The binder covers a face of the target, an inclusion body protein from Eubacteriales, where β-strands expose hydrophobic side chains between loops rich in acidic residues. The first and third helices of the 69-residue minibinder lie across this surface. All structures and binding effects described here are inferred by computation, and none has been measured.

Target sequence: MTETIVLKAQIRAQTKIVITVDTSRVLSGDTRGIFMIDNRAEVGSANEGTLELSTRCFAGDYVSWLVNPIDPDTQDTVSIAGFQVSSGNVFGGEGSPQPASDDNTYWMGRAFNQGTSTYQIKLLINGTHVIQWDPFITAV

Starting binder: DFEKRDMMAKLFFQFPIKYKEYLKENPGLTEEEVKKLLKKNFMEIIKKKLPEEKYLKLGIKTFDFIYGN

This is the structural model for those sequences.
Amino acid sequence: MTETIVLKAQIRAQTKIVITVDTSRVLSGDTRGIFMIDNRAEVGSANEGTLELSTRCFAGDYVSWLVNPIDPDTQDTVSIAGFQVSSGNVFGGEGSPQPASDDNTYWMGRAFNQGTSTYQIKLLINGTHVIQWDPFITAV
Amino acid sequence: DFEKRDMMAKLFFQFPIKYKEYLKENPGLTEEEVKKLLKKNFMEIIKKKLPEEKYLKLGIKTFDFIYGN
């Protein structure tokens, strides 16, 4: 387990997604406190800064997600509990996002197949609150 | 500290938008040169608007994750 996580952390993704969370807003029921950005706006990603980010990447890309709280002083913790795929086959099973750090704040997948997927991210706040939303990814 | 959180979120939202604009406006620069210019400009904005060191550190971490090699 530890060795696998270290090896995954050394692999650099071509497509990178940051999820920044305003935990005060999300814990109060306001999911607009989830902000997603990526490094693919220049190739067609849409809805930057929102929880409905639509990432455009290239087939074969490794894709990474990093999650952080927006308030550096917060005692709240954030991590990803898991991913699900609602539609499409961009990740192709073998590319399904997997934890790449011990604290589940950094995940890595691979966009094996061209096409569009709707996928779900499960965010875990303070080890107890689960929030789920549906961003998109298109591999060309 | 809602005002500061809101400011940081707005600044992060601008990273990909401004990167796209800088590439378009600076066709003679390489992507690496554009990233360096963009990073310098955003870190100066953060220092001015959110002078506490912790916000600069968060901005650098976020920028380097997204655009670092």
């Amino acid at each position: 387990m530890t060795e696998t996580i270290v090896l995954k952390a050394q692999i650099r993704a071509q497509t990178k997604i940051v999820i920044t969370v305003d935990t005060s807003r999300v814990l109060s029921g306001d999911t607009r406190g989830i902000f997603m950005i990526d490094n693919r706006a220049e190739v067609g990603s849409a809805n930057e800064g929102t929880l409905e980010l639509s990432t455009r990447c290239f087939a074969g890309d490794y894709v990474s997600w990093l999650v952080n709280p927006i308030d550096p002083d917060t005692q709240d913790t954030v991590s990803i509990a898991g991913f699900q795929v609602s539609s499409g086959n961009v990740f192709g099973g073998e590319g399904s996002p997997q934890p790449a750090s011990d604290d589940n704040t950094y995940w890595m997948g691979r966009a094996f197949n061209q096409g569009t997927s709707t996928y779900q991210i499960k965010l875990l706040i303070n080890g107890t609150h689960v929030i789920q939303w549906d961003p998109f990814i298109t591999a060309v | 500290d809602f005002e500061k959180r809101d400011m940081m979120a707005k600044l992060f939202f601008q990273f990909p938008i401004k990167y796209k604009e800088y590439l378009k406006e600076n066709p003679g620069l390489t992507e690496e040169e554009v990233k360096k210019l963009l990073k310098k400009n955003f870190m100066e904005i953060i220092k001015k608007k959110l002078p506490e060191e912790k916000y600069l550190k968060l901005g650098i971490k976020t920028f380097d994750f997204i655009y670092g090699n």

Binder helix 1 runs from target D22 and I70, past F35 and I37, to E42. Helix 3 runs from target P72 and D73 toward K16, V18 and N39. The starting design serves as the first running best.

The first variant, M8R, comes out far behind in the prediction. Binder M8, in helix 1, rests against target I70, whereas the arginine finds no lasting partner. Nearby, binder R5 loses its packing against target D22, I70 and D71, although binder F15 gains target I37. A charged group is probably a poor replacement for methionine beside an exposed isoleucine.

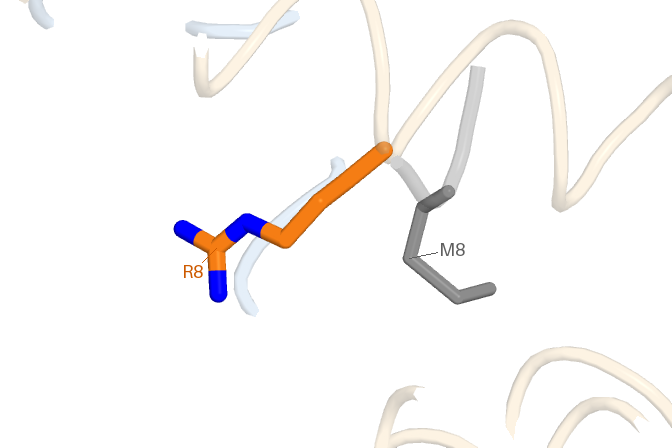
M8R, with the old binder laid onto the new pose, the old side chain gray and the new one orange; target residues are blue in close-ups, but none is near enough to draw here. The close-ups each come from a single predicted structure, whose polar contacts are dashed; the description keeps to bonds found in a majority of the models.

K20W with N69R also falls far behind the starting design. The tryptophan in helix 1 lies against target E42, as the lysine did. At the binder's C-terminus, N69 has no stable contact, and the arginine replacing it sits against target R12. Repulsion between those positive charges is a plausible cost, but it cannot be separated from the effect of the bulky tryptophan.

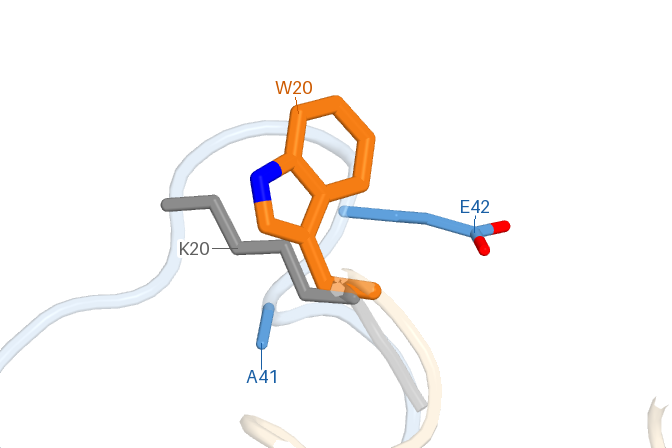
K20W beside target A41 and E42.

Pairing R5K with L23N, both in helix 1, puts the design behind in the prediction. Binder K5 keeps the salt bridge to target D22, still touches I70 and D71, and adds a hydrogen bond to S24. Binder N23 stays against target E42 and now hydrogen-bonds to it. The contacts look richer, so they do not explain the result.

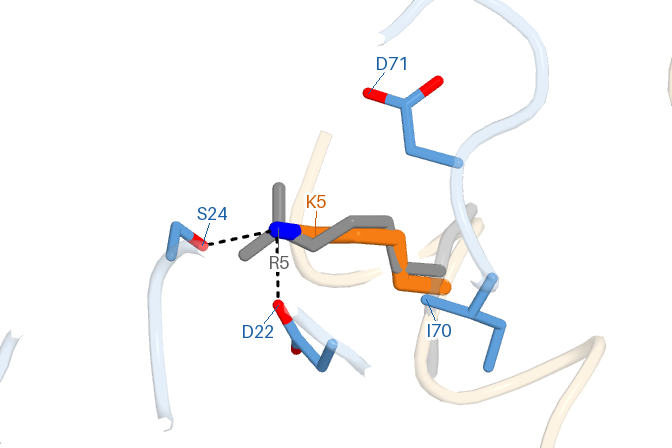
R5K among target D22, S24, I70 and D71.

I66L, near the end of helix 3, comes out far ahead in the prediction. The isoleucine sits among target V18, I37, D38 and N39. Leucine keeps these neighbours, reaches target K16 and gains a backbone hydrogen bond to N39. The two side chains are isomers, so shape is the likely reason: moving the branch away from the backbone suits a helix and may let it settle better against the target. The running best now carries I66L.

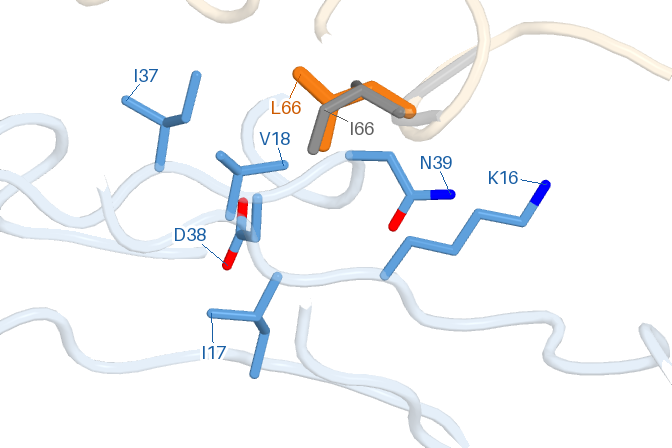
I66L with target K16, V18, I37, D38 and N39.

Y19D together with K54I lands far behind the new running best. Before the changes, binder Y19 in helix 1 leans on target E42, while binder K54 in helix 3 touches target P72 and forms a salt bridge with D73. The variant cannot be placed reliably on the target, so its contacts are unknown. An aspartate beside target E42 could be repelled, though either change may contribute.

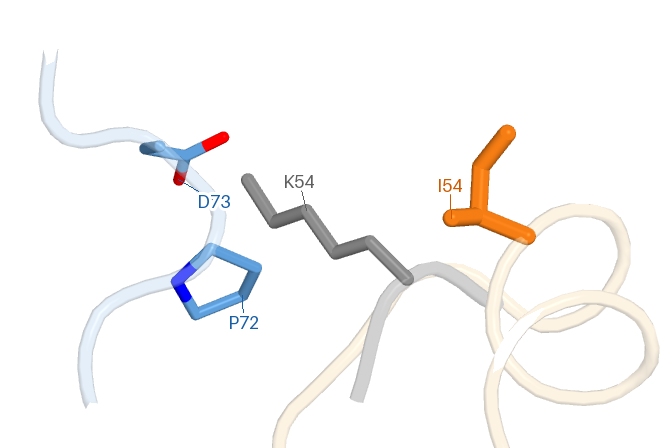
K54I near target P72 and D73, with the variant laid onto the earlier design's pose.

With L66Y, the design comes out far behind. Tyrosine occupies the leucine's site and hydrogen-bonds to the backbone of target D38, but gives up target K16 and the backbone bond to N39. Contacts also shift along helix 1, where binder A9 leaves target F35 and binder F13 moves from target E48 to F35. The ring seems too large to fit without displacing the rest of the binder.

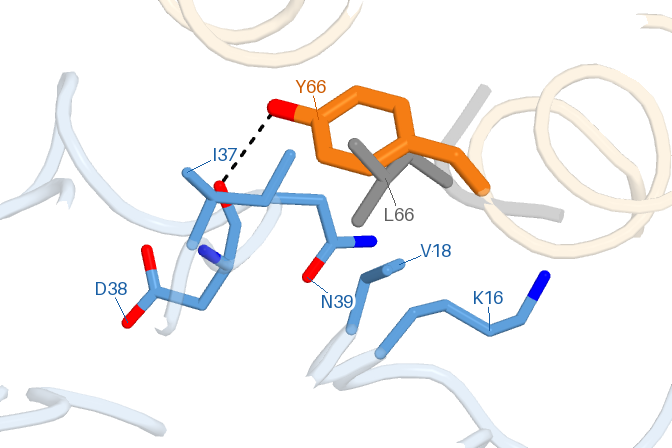
L66Y with target K16, V18, I37, D38 and N39.

The prediction places M8I with F65H behind the running best. Isoleucine preserves the methionine's contact with target I70, although binder F12, a turn away, loses target T20 and I70. In helix 3, binder F65 spreads across target K16, V18, S64, L66 and Y106, and histidine no longer reaches K16 or S64. A smaller, more polar ring may cover these strands less well, but the disturbance in helix 1 could matter too.

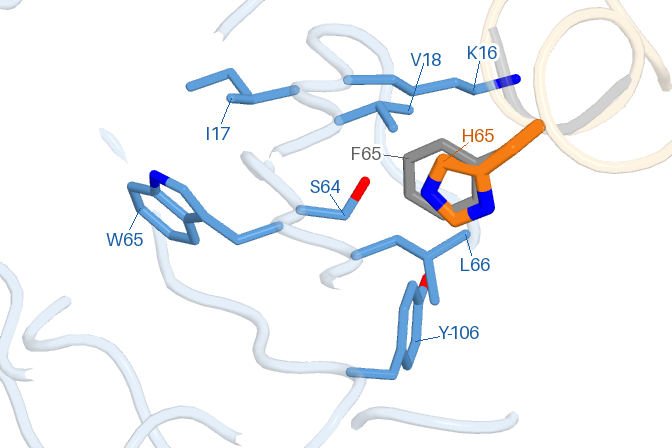
F65H over target K16, V18, S64, L66 and Y106.

A variant combining K20Y and L66N comes out far behind. In the running best, binder K20 touches target E42 and binder L66 lies against target V18 and I37. No dependable arrangement of the complex emerges after the changes. Asparagine is close to leucine in shape, but its amide would be costly to bury among hydrocarbon side chains. That is a reasonable suspect, although the tyrosine's share is unknown.

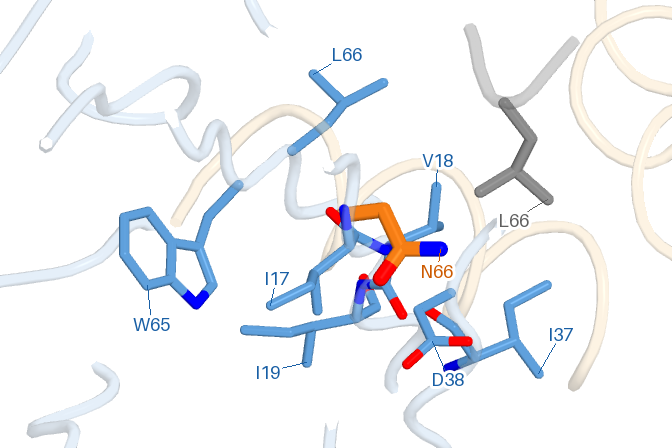
L66N near target V18, I37 and D38, with the variant laid onto the earlier design's pose.

R5I comes out about level in the prediction and is not carried forward. Isoleucine loses the arginine's salt bridge to target D22 while remaining in contact with D22, I70 and D71. Elsewhere, binder F65 gains a backbone hydrogen bond to target K16. The salt bridge appears dispensable, perhaps because water competes well for charges at the edge of an interface.

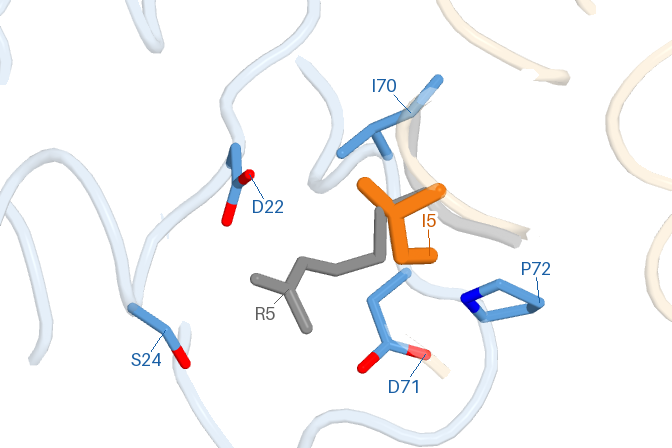
R5I among target D22, S24, I70, D71 and P72.

K20Q with K54E is also roughly level, leaving the running best unchanged. Glutamine keeps the contact with target E42 and adds A41. Glutamate stays on target P72 but loses the salt bridge to D73, while binder K61 picks up target L66. Since even a charge reversal is tolerated in this pair, the lost salt bridge seems unlikely to explain the Y19D and K54I result, which shifts suspicion toward Y19D.

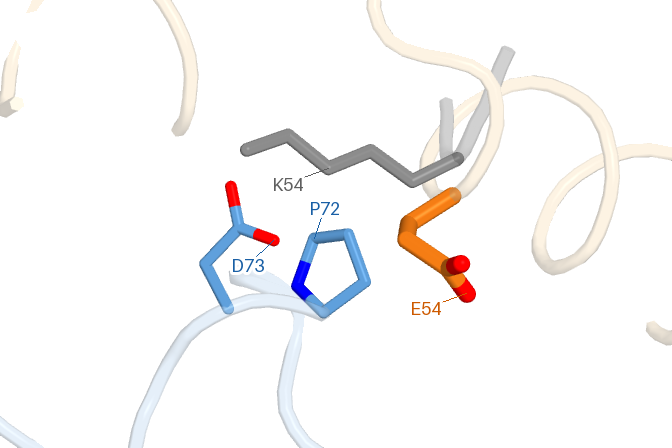
K54E beside target P72 and D73.

Making F65V and L66V together leaves the design far behind in the prediction. Binder V65 retains only target V18 and L66 from the phenylalanine's broad footprint. Binder V66 loses target K16, D38 and the backbone bond to N39. Further back along helix 3, binder T62 leaves target V18, and binder K61 loses its hydrogen bond to target N68. Short, β-branched side chains probably underfill this site and support the helix less well.

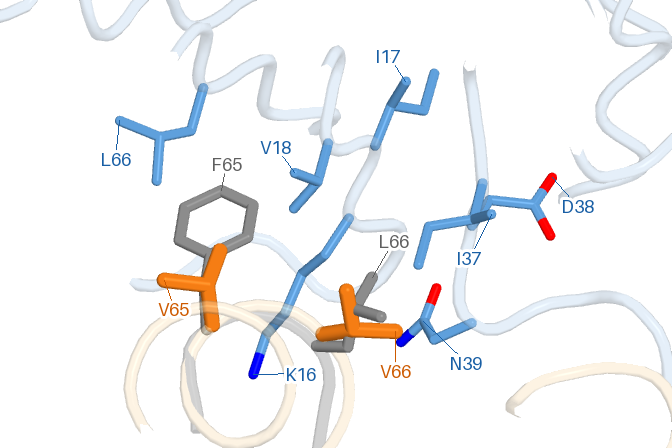
F65V and L66V with target K16, V18, I37, D38, N39 and L66.

F12M plus Y67G comes out far behind as well. Methionine keeps the phenylalanine's contact with target T20 but not I70. Binder Y67 lies against target N39, whereas glycine only grazes target K16, and binder L66 loses its backbone bond to target N39. Some contacts appear elsewhere, including binder F2 on target R25. Glycine may loosen the end of helix 3, although this pair does not isolate its effect.

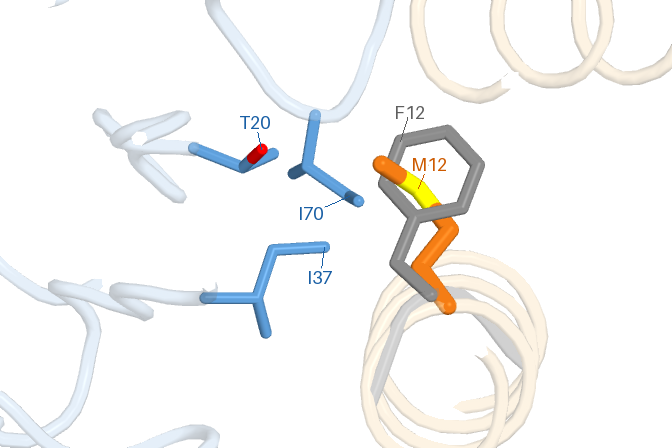
F12M near target T20, I37 and I70.

R5K on its own finishes about level with the running best, and arginine is retained. Lysine preserves the salt bridge to target D22 and the contact with I70, drops D71 and adds a hydrogen bond to S24. This suggests that L23N was the costly half of the earlier pair, with the caveat that the binder then had isoleucine at position 66.

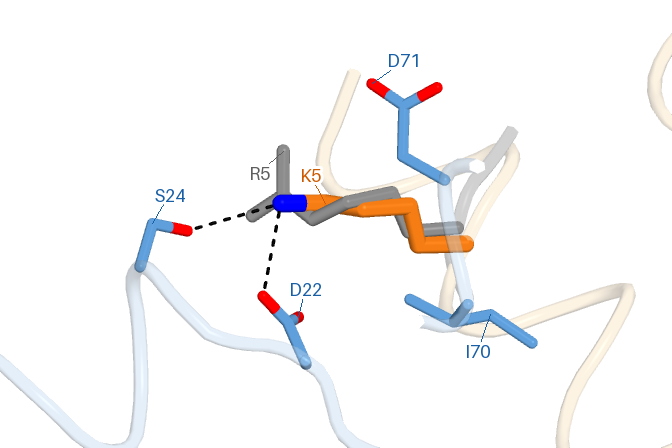
R5K with target D22, S24, I70 and D71.

In the prediction, P16K falls far behind. Binder P16, within helix 1, nestles against target I37 and E48. The lysine leaves both for target A41. Binder M8 also loses target I70, and binder F12 loses target T20 and I70. Lysine is usually the better helix former and might seem suited to the nearby acids, but proline's compact ring, or the bend it can impose, probably lets this helix lie close to the surface.

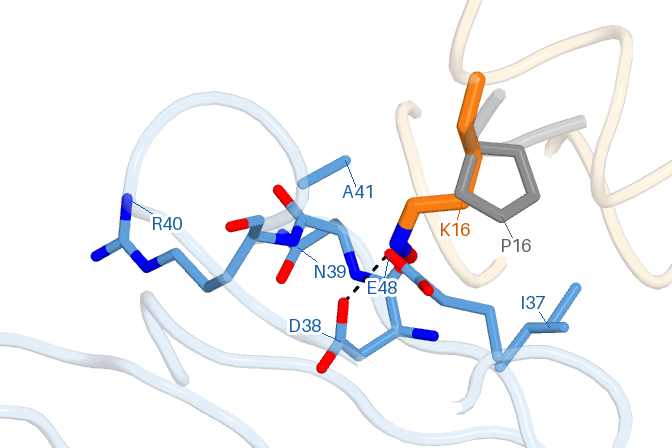
P16K among target I37, D38, N39, A41 and E48.

L58V, in helix 3, comes out behind the running best. Leucine spans target N68 and I70, while valine touches P72 instead. Binder F65 gains a backbone hydrogen bond to target K16, which evidently does not compensate. Both side chains are hydrophobic, so the likely difference is reach, with valine too short to cover target I70.

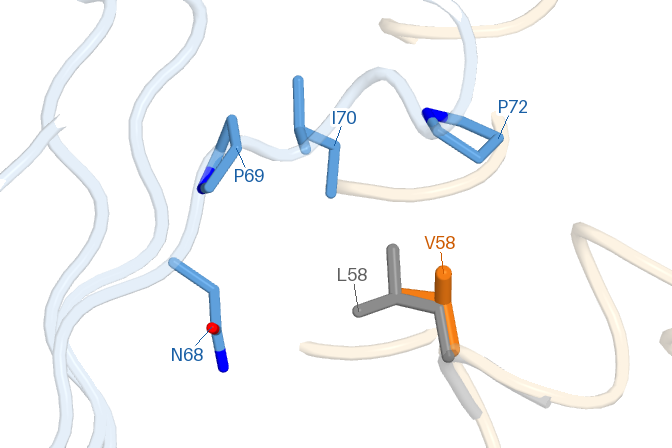
L58V beside target N68, P69, I70 and P72.

F12L with F13L comes out ahead in the prediction, and both changes join I66L in the running best. Binder L12 keeps target T20 and releases I70, while binder L13 keeps target E48 and releases G49. Elsewhere, binder F2 meets target R25, binder K54 adds a salt bridge to target D71, and binder L58 reaches target P72. Slimmer side chains on helix 1 may let the whole binder seat better, though neither change can be credited alone. The same distant contacts appear with F12M and Y67G, so they cannot be the whole explanation.

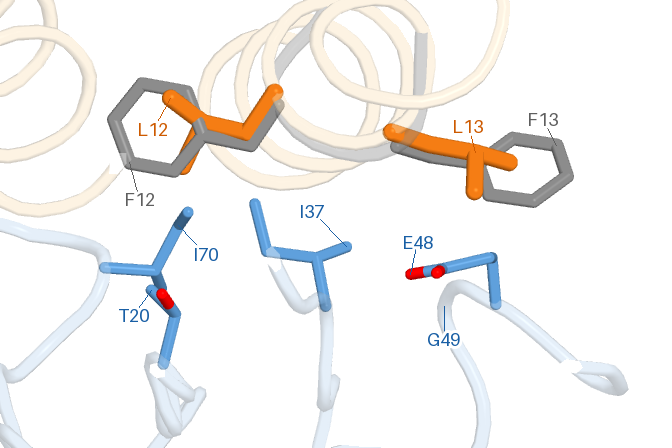
F12L and F13L with target T20, I37, E48, G49 and I70.

Against this running best, K20F with T62R comes out far behind. Phenylalanine stays on target E42, like the lysine before it. Binder T62 sits on target V18, but arginine turns toward target N68 and hydrogen-bonds to the backbone of P69. Binder L58 loses its contact with target N68, binder K61 loses its hydrogen bond there, and binder L13 leaves target E48. The long arginine may crowd out its neighbours, though a contribution from K20F cannot be excluded.

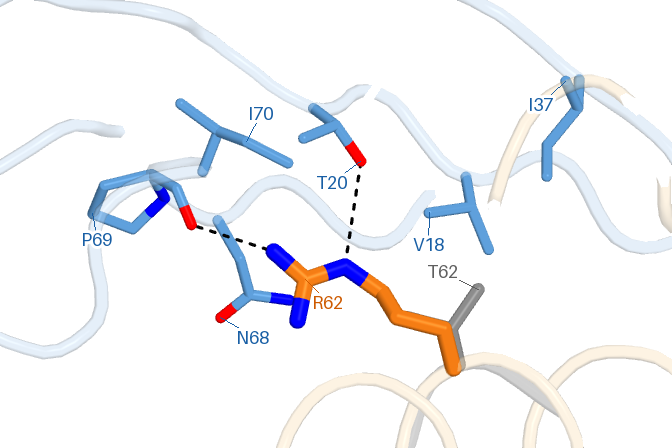
T62R among target V18, T20, I37, N68, P69 and I70.

The best design overall carries F12L, F13L and I66L. It comes out far ahead of the starting design in the prediction, and its interface is modelled with confidence.

Final binder: DFEKRDMMAKLLLQFPIKYKEYLKENPGLTEEEVKKLLKKNFMEIIKKKLPEEKYLKLGIKTFDFLYGN

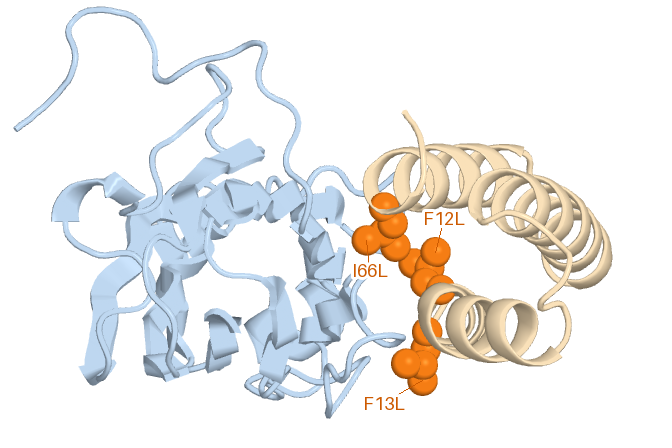
The whole final complex, with the target pale blue, the binder pale orange and the side chains that differ from the start as orange spheres.

On this target, the predictions favor closely fitted hydrophobic side chains over the strands. The clearest preference is leucine at binder position 66, against target V18 and I37, with a backbone hydrogen bond to N39; isoleucine and tyrosine both do much worse. Binder P16 is favored over lysine against target I37, and binder L58 over valine against target I70. Binder position 8, also beside target I70, favors methionine over arginine.

Paired changes give less certain support to leucines at binder positions 12 and 13, a broad nonpolar ring at 65, a compact residue at 62, and keeping Y19, L23 and Y67. The salt bridges from binder positions 5 and 54 appear to add little to predicted binding. The changes to avoid are those that bring charge or excess bulk onto the hydrophobic patch, shorten the side chains of helix 3 that cover it, or risk loosening the end of that helix.